# A minibinder at the helical surface of an Anaerolineae transcriptional repressor

Target, the repressor or one domain of it: MTSKAVPEVQERLEQWWARLQAQGYRRTLPREAVTRVLAASDRVLEVMEVFQQARAYYPRLGLVTVYRTLDKLTEVGLVQRVHRPDGCGAYVAVPEGHVHLALCSVCGRVYFFKGDDISALMAEVARQSGFRLESHWLQFFGLCPECQQNLQEVP

Starting binder: MSLEEIAEMVKHVAPRLSPEEFKEFLEEIREDFPDLGIEIFEDPDGTYLVIFKNPEGRIEISLRLKQ

Structure prediction before any mutation:
Amino acid sequence: MTSKAVPEVQERLEQWWARLQAQGYRRTLPREAVTRVLAASDRVLEVMEVFQQARAYYPRLGLVTVYRTLDKLTEVGLVQRVHRPDGCGAYVAVPEGHVHLALCSVCGRVYFFKGDDISALMAEVARQSGFRLESHWLQFFGLCPECQQNLQEVP
Amino acid sequence: MSLEEIAEMVKHVAPRLSPEEFKEFLEEIREDFPDLGIEIFEDPDGTYLVIFKNPEGRIEISLRLKQ
């Protein structure tokens, strides 16, 4: 599987900015550098990884701008903050219509999935706890196929 | 950003920075949050105590920079 072509990433970026601007978020070169990095990545990225990659597009980029842009992307639902098993926070673009994910604990590759039916589980949790459940998020941790194969090849 | 959010950001980011980069990061924060007071103390063992203050409160954190 090849990476997404540059035109496809550019289309996603334009769709993101239409949504951000509709929310009153002005498009600036530093903010665009950050959003471009997220729009192009199929792996989770920690804040410093985003910063380092985005500086290729805008060398004067500041870390506060990176952090606040990621916060806004998360707020509008374009990016999701994901916690790795070791507690480090990272970010990844959320494809439209996807609500759940599996994270490779080695390389950070993410697989998004939908169509799960956990209503029976939610009903059981609600019954046992007495909570009215209002939302949920399902995240699995594991190994992607590539990392599974790499571990089998370790001498 | 709330005081807690600023402190969390600094605690997360600063350990990846050299002392020079840390100074630049703090200056960016001062420019972005002009009402924020920042005090910094370095212990002999290389640990930094950083105190953030604004009219709503005060928070302090401990961290080490990149070696």

The site centered on the target's helical residues Leu63, Val64, Thr65, Tyr67 and Arg68, flanked by Gly62, Val47, Met48 and Arg81. The binder faced it mainly with two helices. All structures and binding effects here are model predictions, not experimental findings.

Each round mutated the binder and compared it with the baseline, the best design up to then.

## The surface around target Leu63 and Val64

Round 1 combined M9Q, R16D and L17F, and predicted binding was weaker. Binder Met9 had rested on target Val64 and Tyr67, Arg16 had formed a salt bridge with Glu46, and Leu17 had touched Leu63. The variant had no reliable pose, but aspartate facing Glu46 would plausibly be repelled.

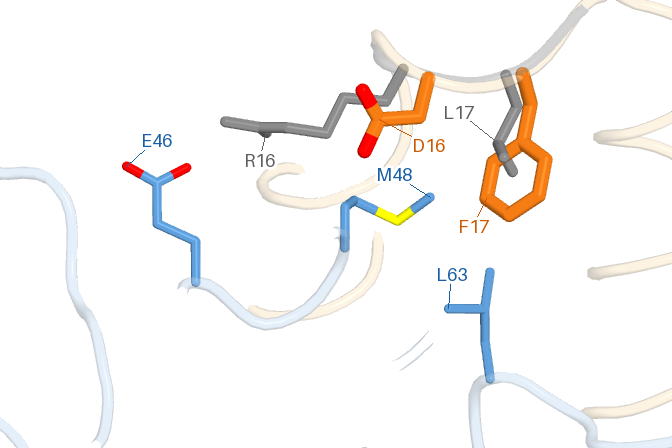
R16D and L17F overlaid on the earlier pose, with old side chains gray, new ones orange, and target Glu46, Met48 and Leu63 blue. Each close-up shows one of several predicted models, with close polar atoms joined by dashes; the text goes by what most predictions agree on, which may be fewer bonds.

In round 2, V13F with L17F ranked lower. Both original side chains had leaned on target Leu63, which two rings may have crowded, although the model could not settle on a placement.

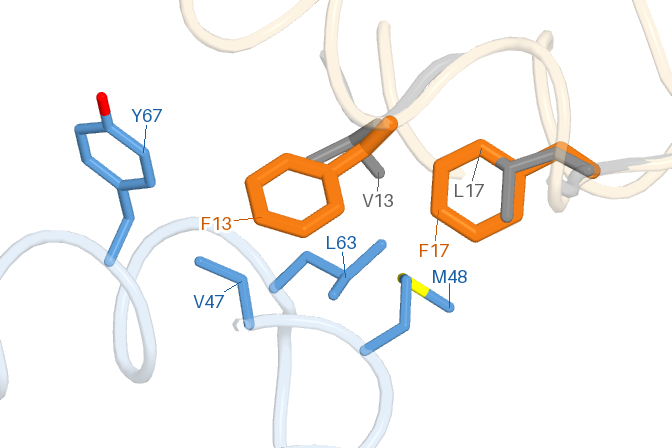
V13F and L17F on the earlier pose, near target Met48 and Leu63.

Round 3, F25Y with I29V, was computed to be unfavorable. Binder Phe25 had covered target Leu63 and Val64, while Ile29 grazed Val64. No dependable complex emerged; a hydroxyl may have been costly to bury there.

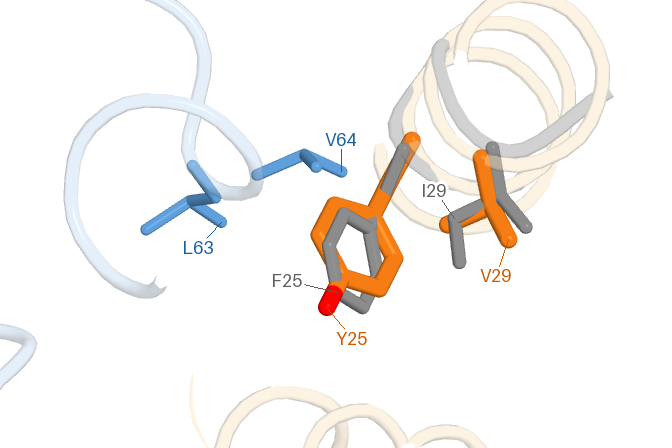
F25Y and I29V on the earlier pose, beside target Leu63 and Val64.

Round 4 brought M1L, F25W and E28M, and predicted affinity was lower, with the pose uncertain. Binder Met1 had lain against target Tyr67 and Arg68. Glu28 had hydrogen-bonded to the backbone of Leu63 and Val64, where a helix begins and amide groups typically lack partners. Methionine is a poor substitute for such an acceptor.

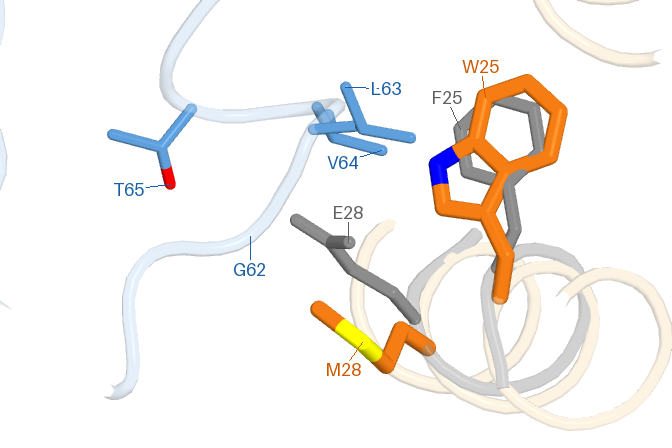
E28M and F25W on the earlier pose, along target Gly62 to Thr65.

V13E, R16M and D32E, in round 5, were predicted to weaken binding. Binder Asp32 had touched target Val64. The new contacts were unresolved, but a charge near Leu63 and the loss of the Glu46 salt bridge were both possible causes.

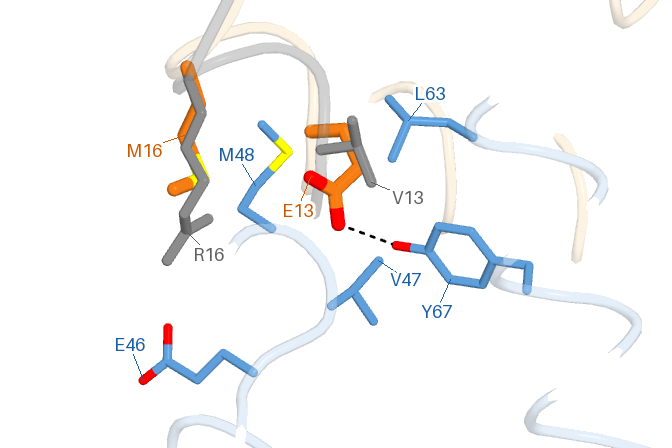
V13E and R16M near target Glu46, Met48 and Leu63.

Round 6 paired M9F with V13W and ranked lower. Bulky rings replaced side chains that had fitted against target Leu63, Val64 and Tyr67. Without a trustworthy pose, crowding remained a guess.

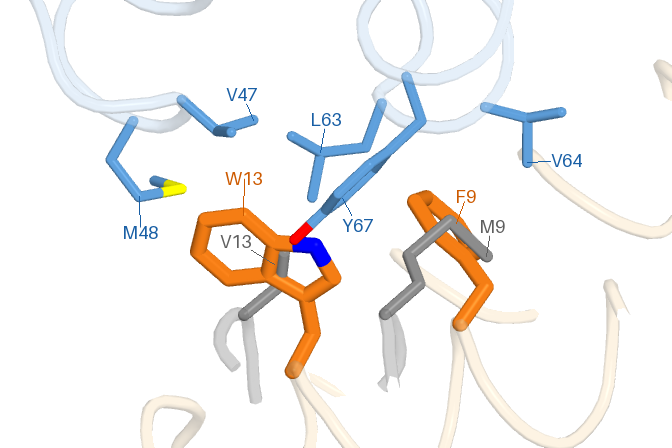
V13W and M9F facing target Leu63, Val64 and Tyr67.

## The rim and the target backbone

With E8M, R16Q and E28I in round 7, predicted binding was weaker and docking ambiguous. Binder Glu8 had only brushed target Tyr67, so losing the polar interactions of Arg16 and Glu28 seemed the likelier cost.

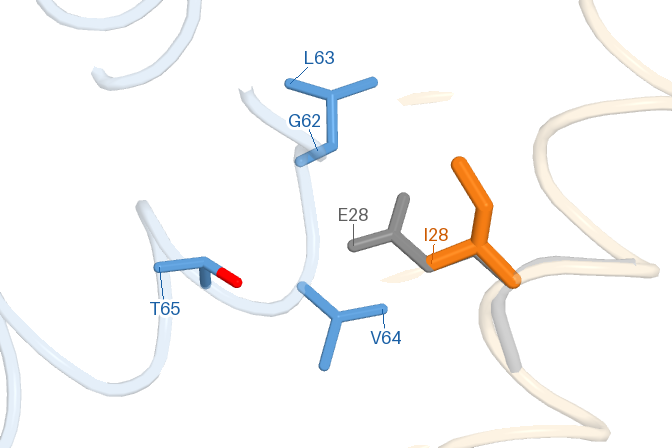
E28I on the earlier pose, along target Gly62 to Thr65.

Round 8, comprising H12Y, R16V and F25I, was computed to be unfavorable. Binder His12 had scarcely reached target Gly89. No clear pose resulted, and the shorter replacements at 16 and 25 may have left Met48, Leu63 and Val64 poorly covered.

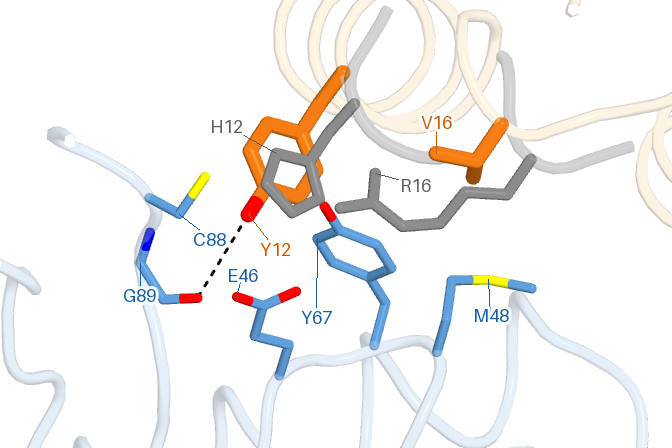
H12Y and R16V near target Glu46, Met48, Tyr67 and Gly89.

In round 9, E8N with L17F ranked lower, again without a secure placement. Since binder Glu8 was peripheral, suspicion fell on the ring at 17 beside target Leu63, though it was never tested alone.

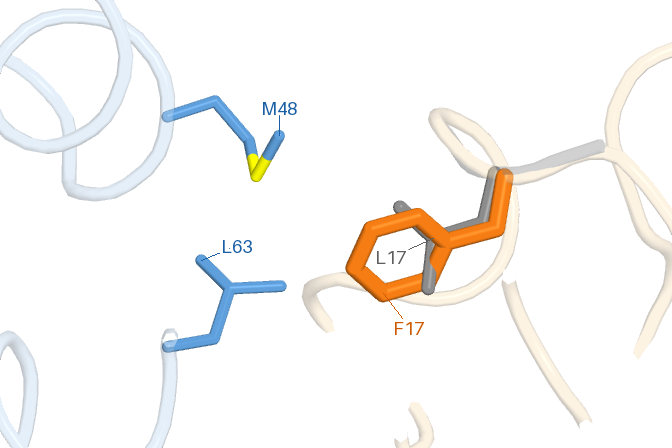
L17F on the earlier pose, beside target Met48 and Leu63.

For L17S and E28Y in round 10, predicted affinity was lower. Serine offered little surface to target Leu63, and tyrosine lacked the carboxylate that had engaged the target backbone. Either could explain the poorly defined complex.

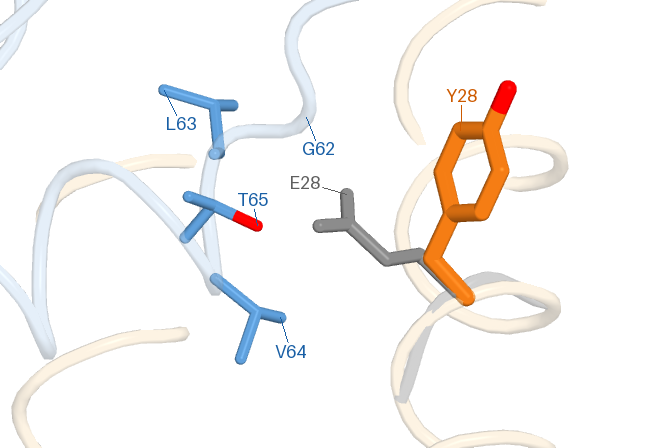
E28Y on the earlier pose, along target Gly62 to Thr65.

## Target Thr65, Arg68 and their neighbors

Round 11 introduced E5G and D32Q, which were predicted to strengthen binding. Binder Gln32 kept aspartate's contact with target Val64 and added hydrogen bonds to Thr65 and Arg68, while Phe33 settled against Arg68. Glutamine reaches farther and can both donate and accept hydrogen bonds. Position 5 made no lasting contact, so D32Q was the likelier contributor. Both mutations entered the baseline.

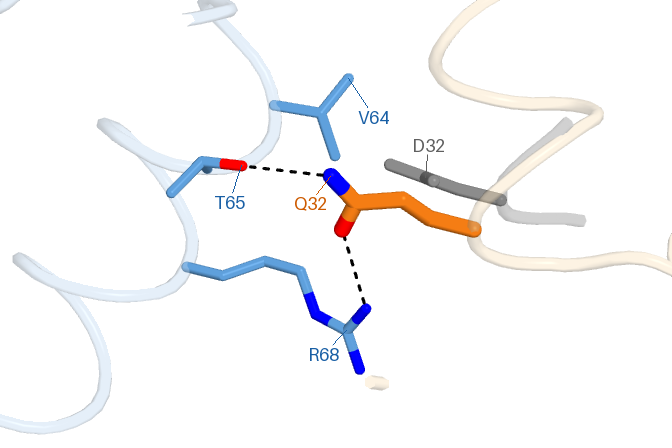
D32Q with target Val64, Thr65 and Arg68.

After M9L, L17I and F25Y in round 12, predicted binding was much weaker and the pose indeterminate. The original residues had together covered target Met48, Leu63, Val64 and Tyr67. Even conservative substitutions apparently disturbed that fit when combined.

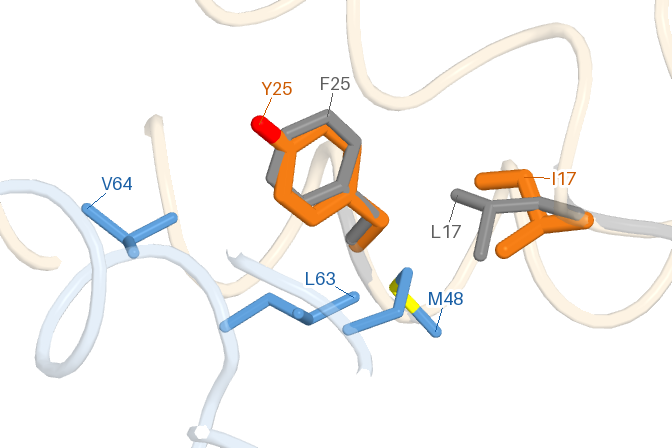
F25Y and L17I on the earlier pose, near target Met48, Leu63 and Val64.

## The Tyr67 and Met48 flank of the target

Round 13, E8V with D43N, ranked higher, and both were kept. Binder Glu8 had skimmed target Tyr67 and Arg81, Val8 skimmed only Tyr67, and position 43 stayed clear of the target. These contacts did not explain the gain.

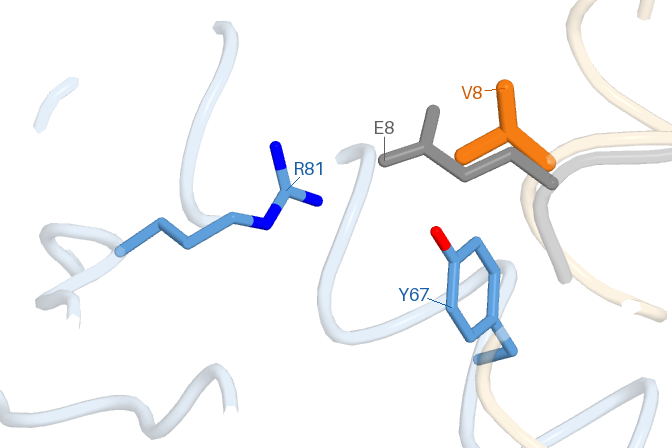
E8V near target Tyr67 and Arg81.

H12D and E42R, in round 14, left predicted affinity essentially unchanged, and neither was adopted. Binder Asp12 hydrogen-bonded to target Tyr67, which histidine had merely grazed, while position 42 had no stable contact. A new hydrogen bond need not pay, since its partners must first shed water.

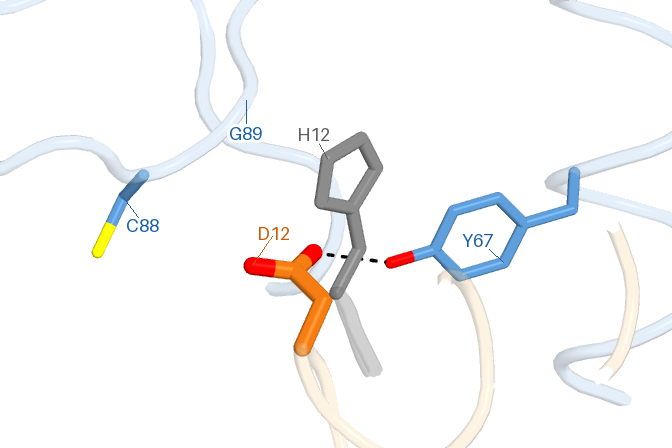
H12D near target Tyr67, Cys88 and Gly89.

Round 15, F25A with F33V, was computed to be strongly unfavorable. The binder lost the rings that had lain on target Leu63, Val64 and Arg68, and could no longer be placed reliably. Alanine at 25 probably left a gap over the hydrophobic center.

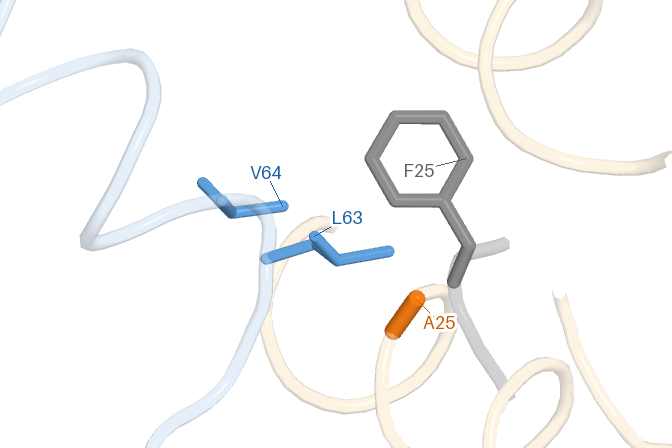
F25A beside target Leu63 and Val64.

In round 16, R16K, L17I and P19L ranked lower. Binder Lys16 still touched target Met48 but lacked the Glu46 salt bridge. Ile17 kept Met48, yet both it and Val13 lost Leu63, while position 19 had no steady contact. Thinner packing may have mattered, as might replacing a proline at the start of a binder helix.

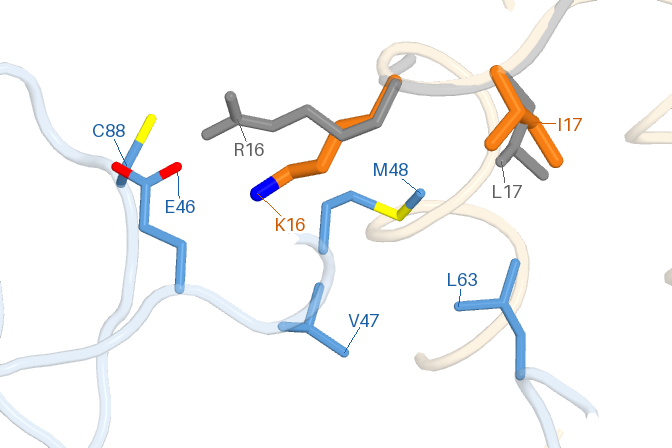
R16K and L17I near target Glu46, Met48 and Leu63.

Round 17 combined H12D, R16K and L17I, and predicted affinity was higher. Binder Asp12 both hydrogen-bonded to and pressed against target Tyr67, and Phe33 gained Val64. Lys16 again kept Met48 without the salt bridge, and Ile17 only lightly touched Met48 and Leu63. Each mutation had appeared earlier without a net gain, so the benefit seemed to depend on the combination or on omitting P19L and E42R. All three joined the baseline.

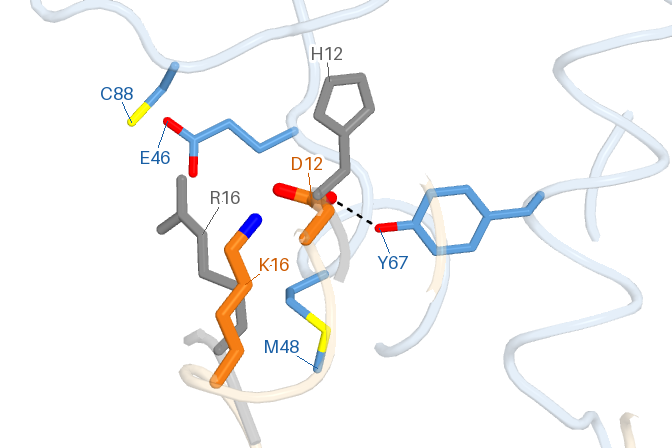
R16K and H12D near target Glu46, Met48 and Tyr67.

## The binder's second helix over target Val64

With I29M, F33A and L63V in round 18, predicted binding was stronger, and all were retained. Binder Met29 lay against target Val64, which isoleucine had barely reached, while Ala33 gave up Val64 and Arg68. The binder's own residue 63 remained outside the interface. Elsewhere, the Val13 backbone hydrogen-bonded to target Tyr67, Lys16 gained Val47 and Ile17 closed on Met48, although Met1 lost Tyr67 and Val13 lost target Leu63. Flexible methionine may have used room freed by the ring, letting the binder reseat.

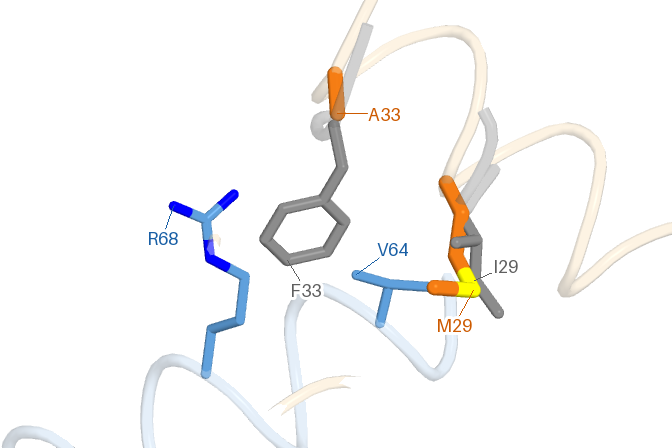
F33A and I29M with target Val64 and Arg68.

## The whole interface

The best design came from round 18. It ranked far higher than the start, with a confidently predicted interface, and carried E5G, E8V, H12D, R16K, L17I, I29M, D32Q, F33A, D43N and L63V.

Final binder: MSLEGIAVMVKDVAPKISPEEFKEFLEEMREQAPDLGIEIFENPDGTYLVIFKNPEGRIEISVRLKQ

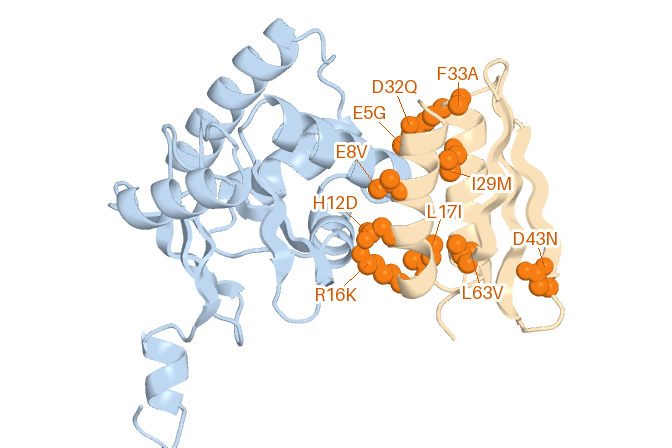
The final complex, with the target pale blue, the binder pale orange and side chains differing from the start as orange spheres.

The predictions favored a close hydrophobic fit over target Met48, Leu63 and Val64, supplied by binder Ile17, Phe25 and Met29. Beside it, they favored a carboxylate at 28 for the backbone of target residues 63 to 65, and a long neutral amide at 32 for Thr65 and Arg68. Target Tyr67 was held by binder Met9, a compact Val13 and the hydrogen bond from Asp12. Lys16 covered Val47 and Met48 with its long chain, and Met1 touched Arg68. Neither the Glu46 salt bridge nor a ring at 33 was essential.

Because mutations always came in groups, the cautions are inferences. The predictions argued against rings at binder positions 9, 13 and 17, an acid at 13 or 16, losing the carboxylate at 28, and replacing Phe25 with anything larger, smaller or more polar.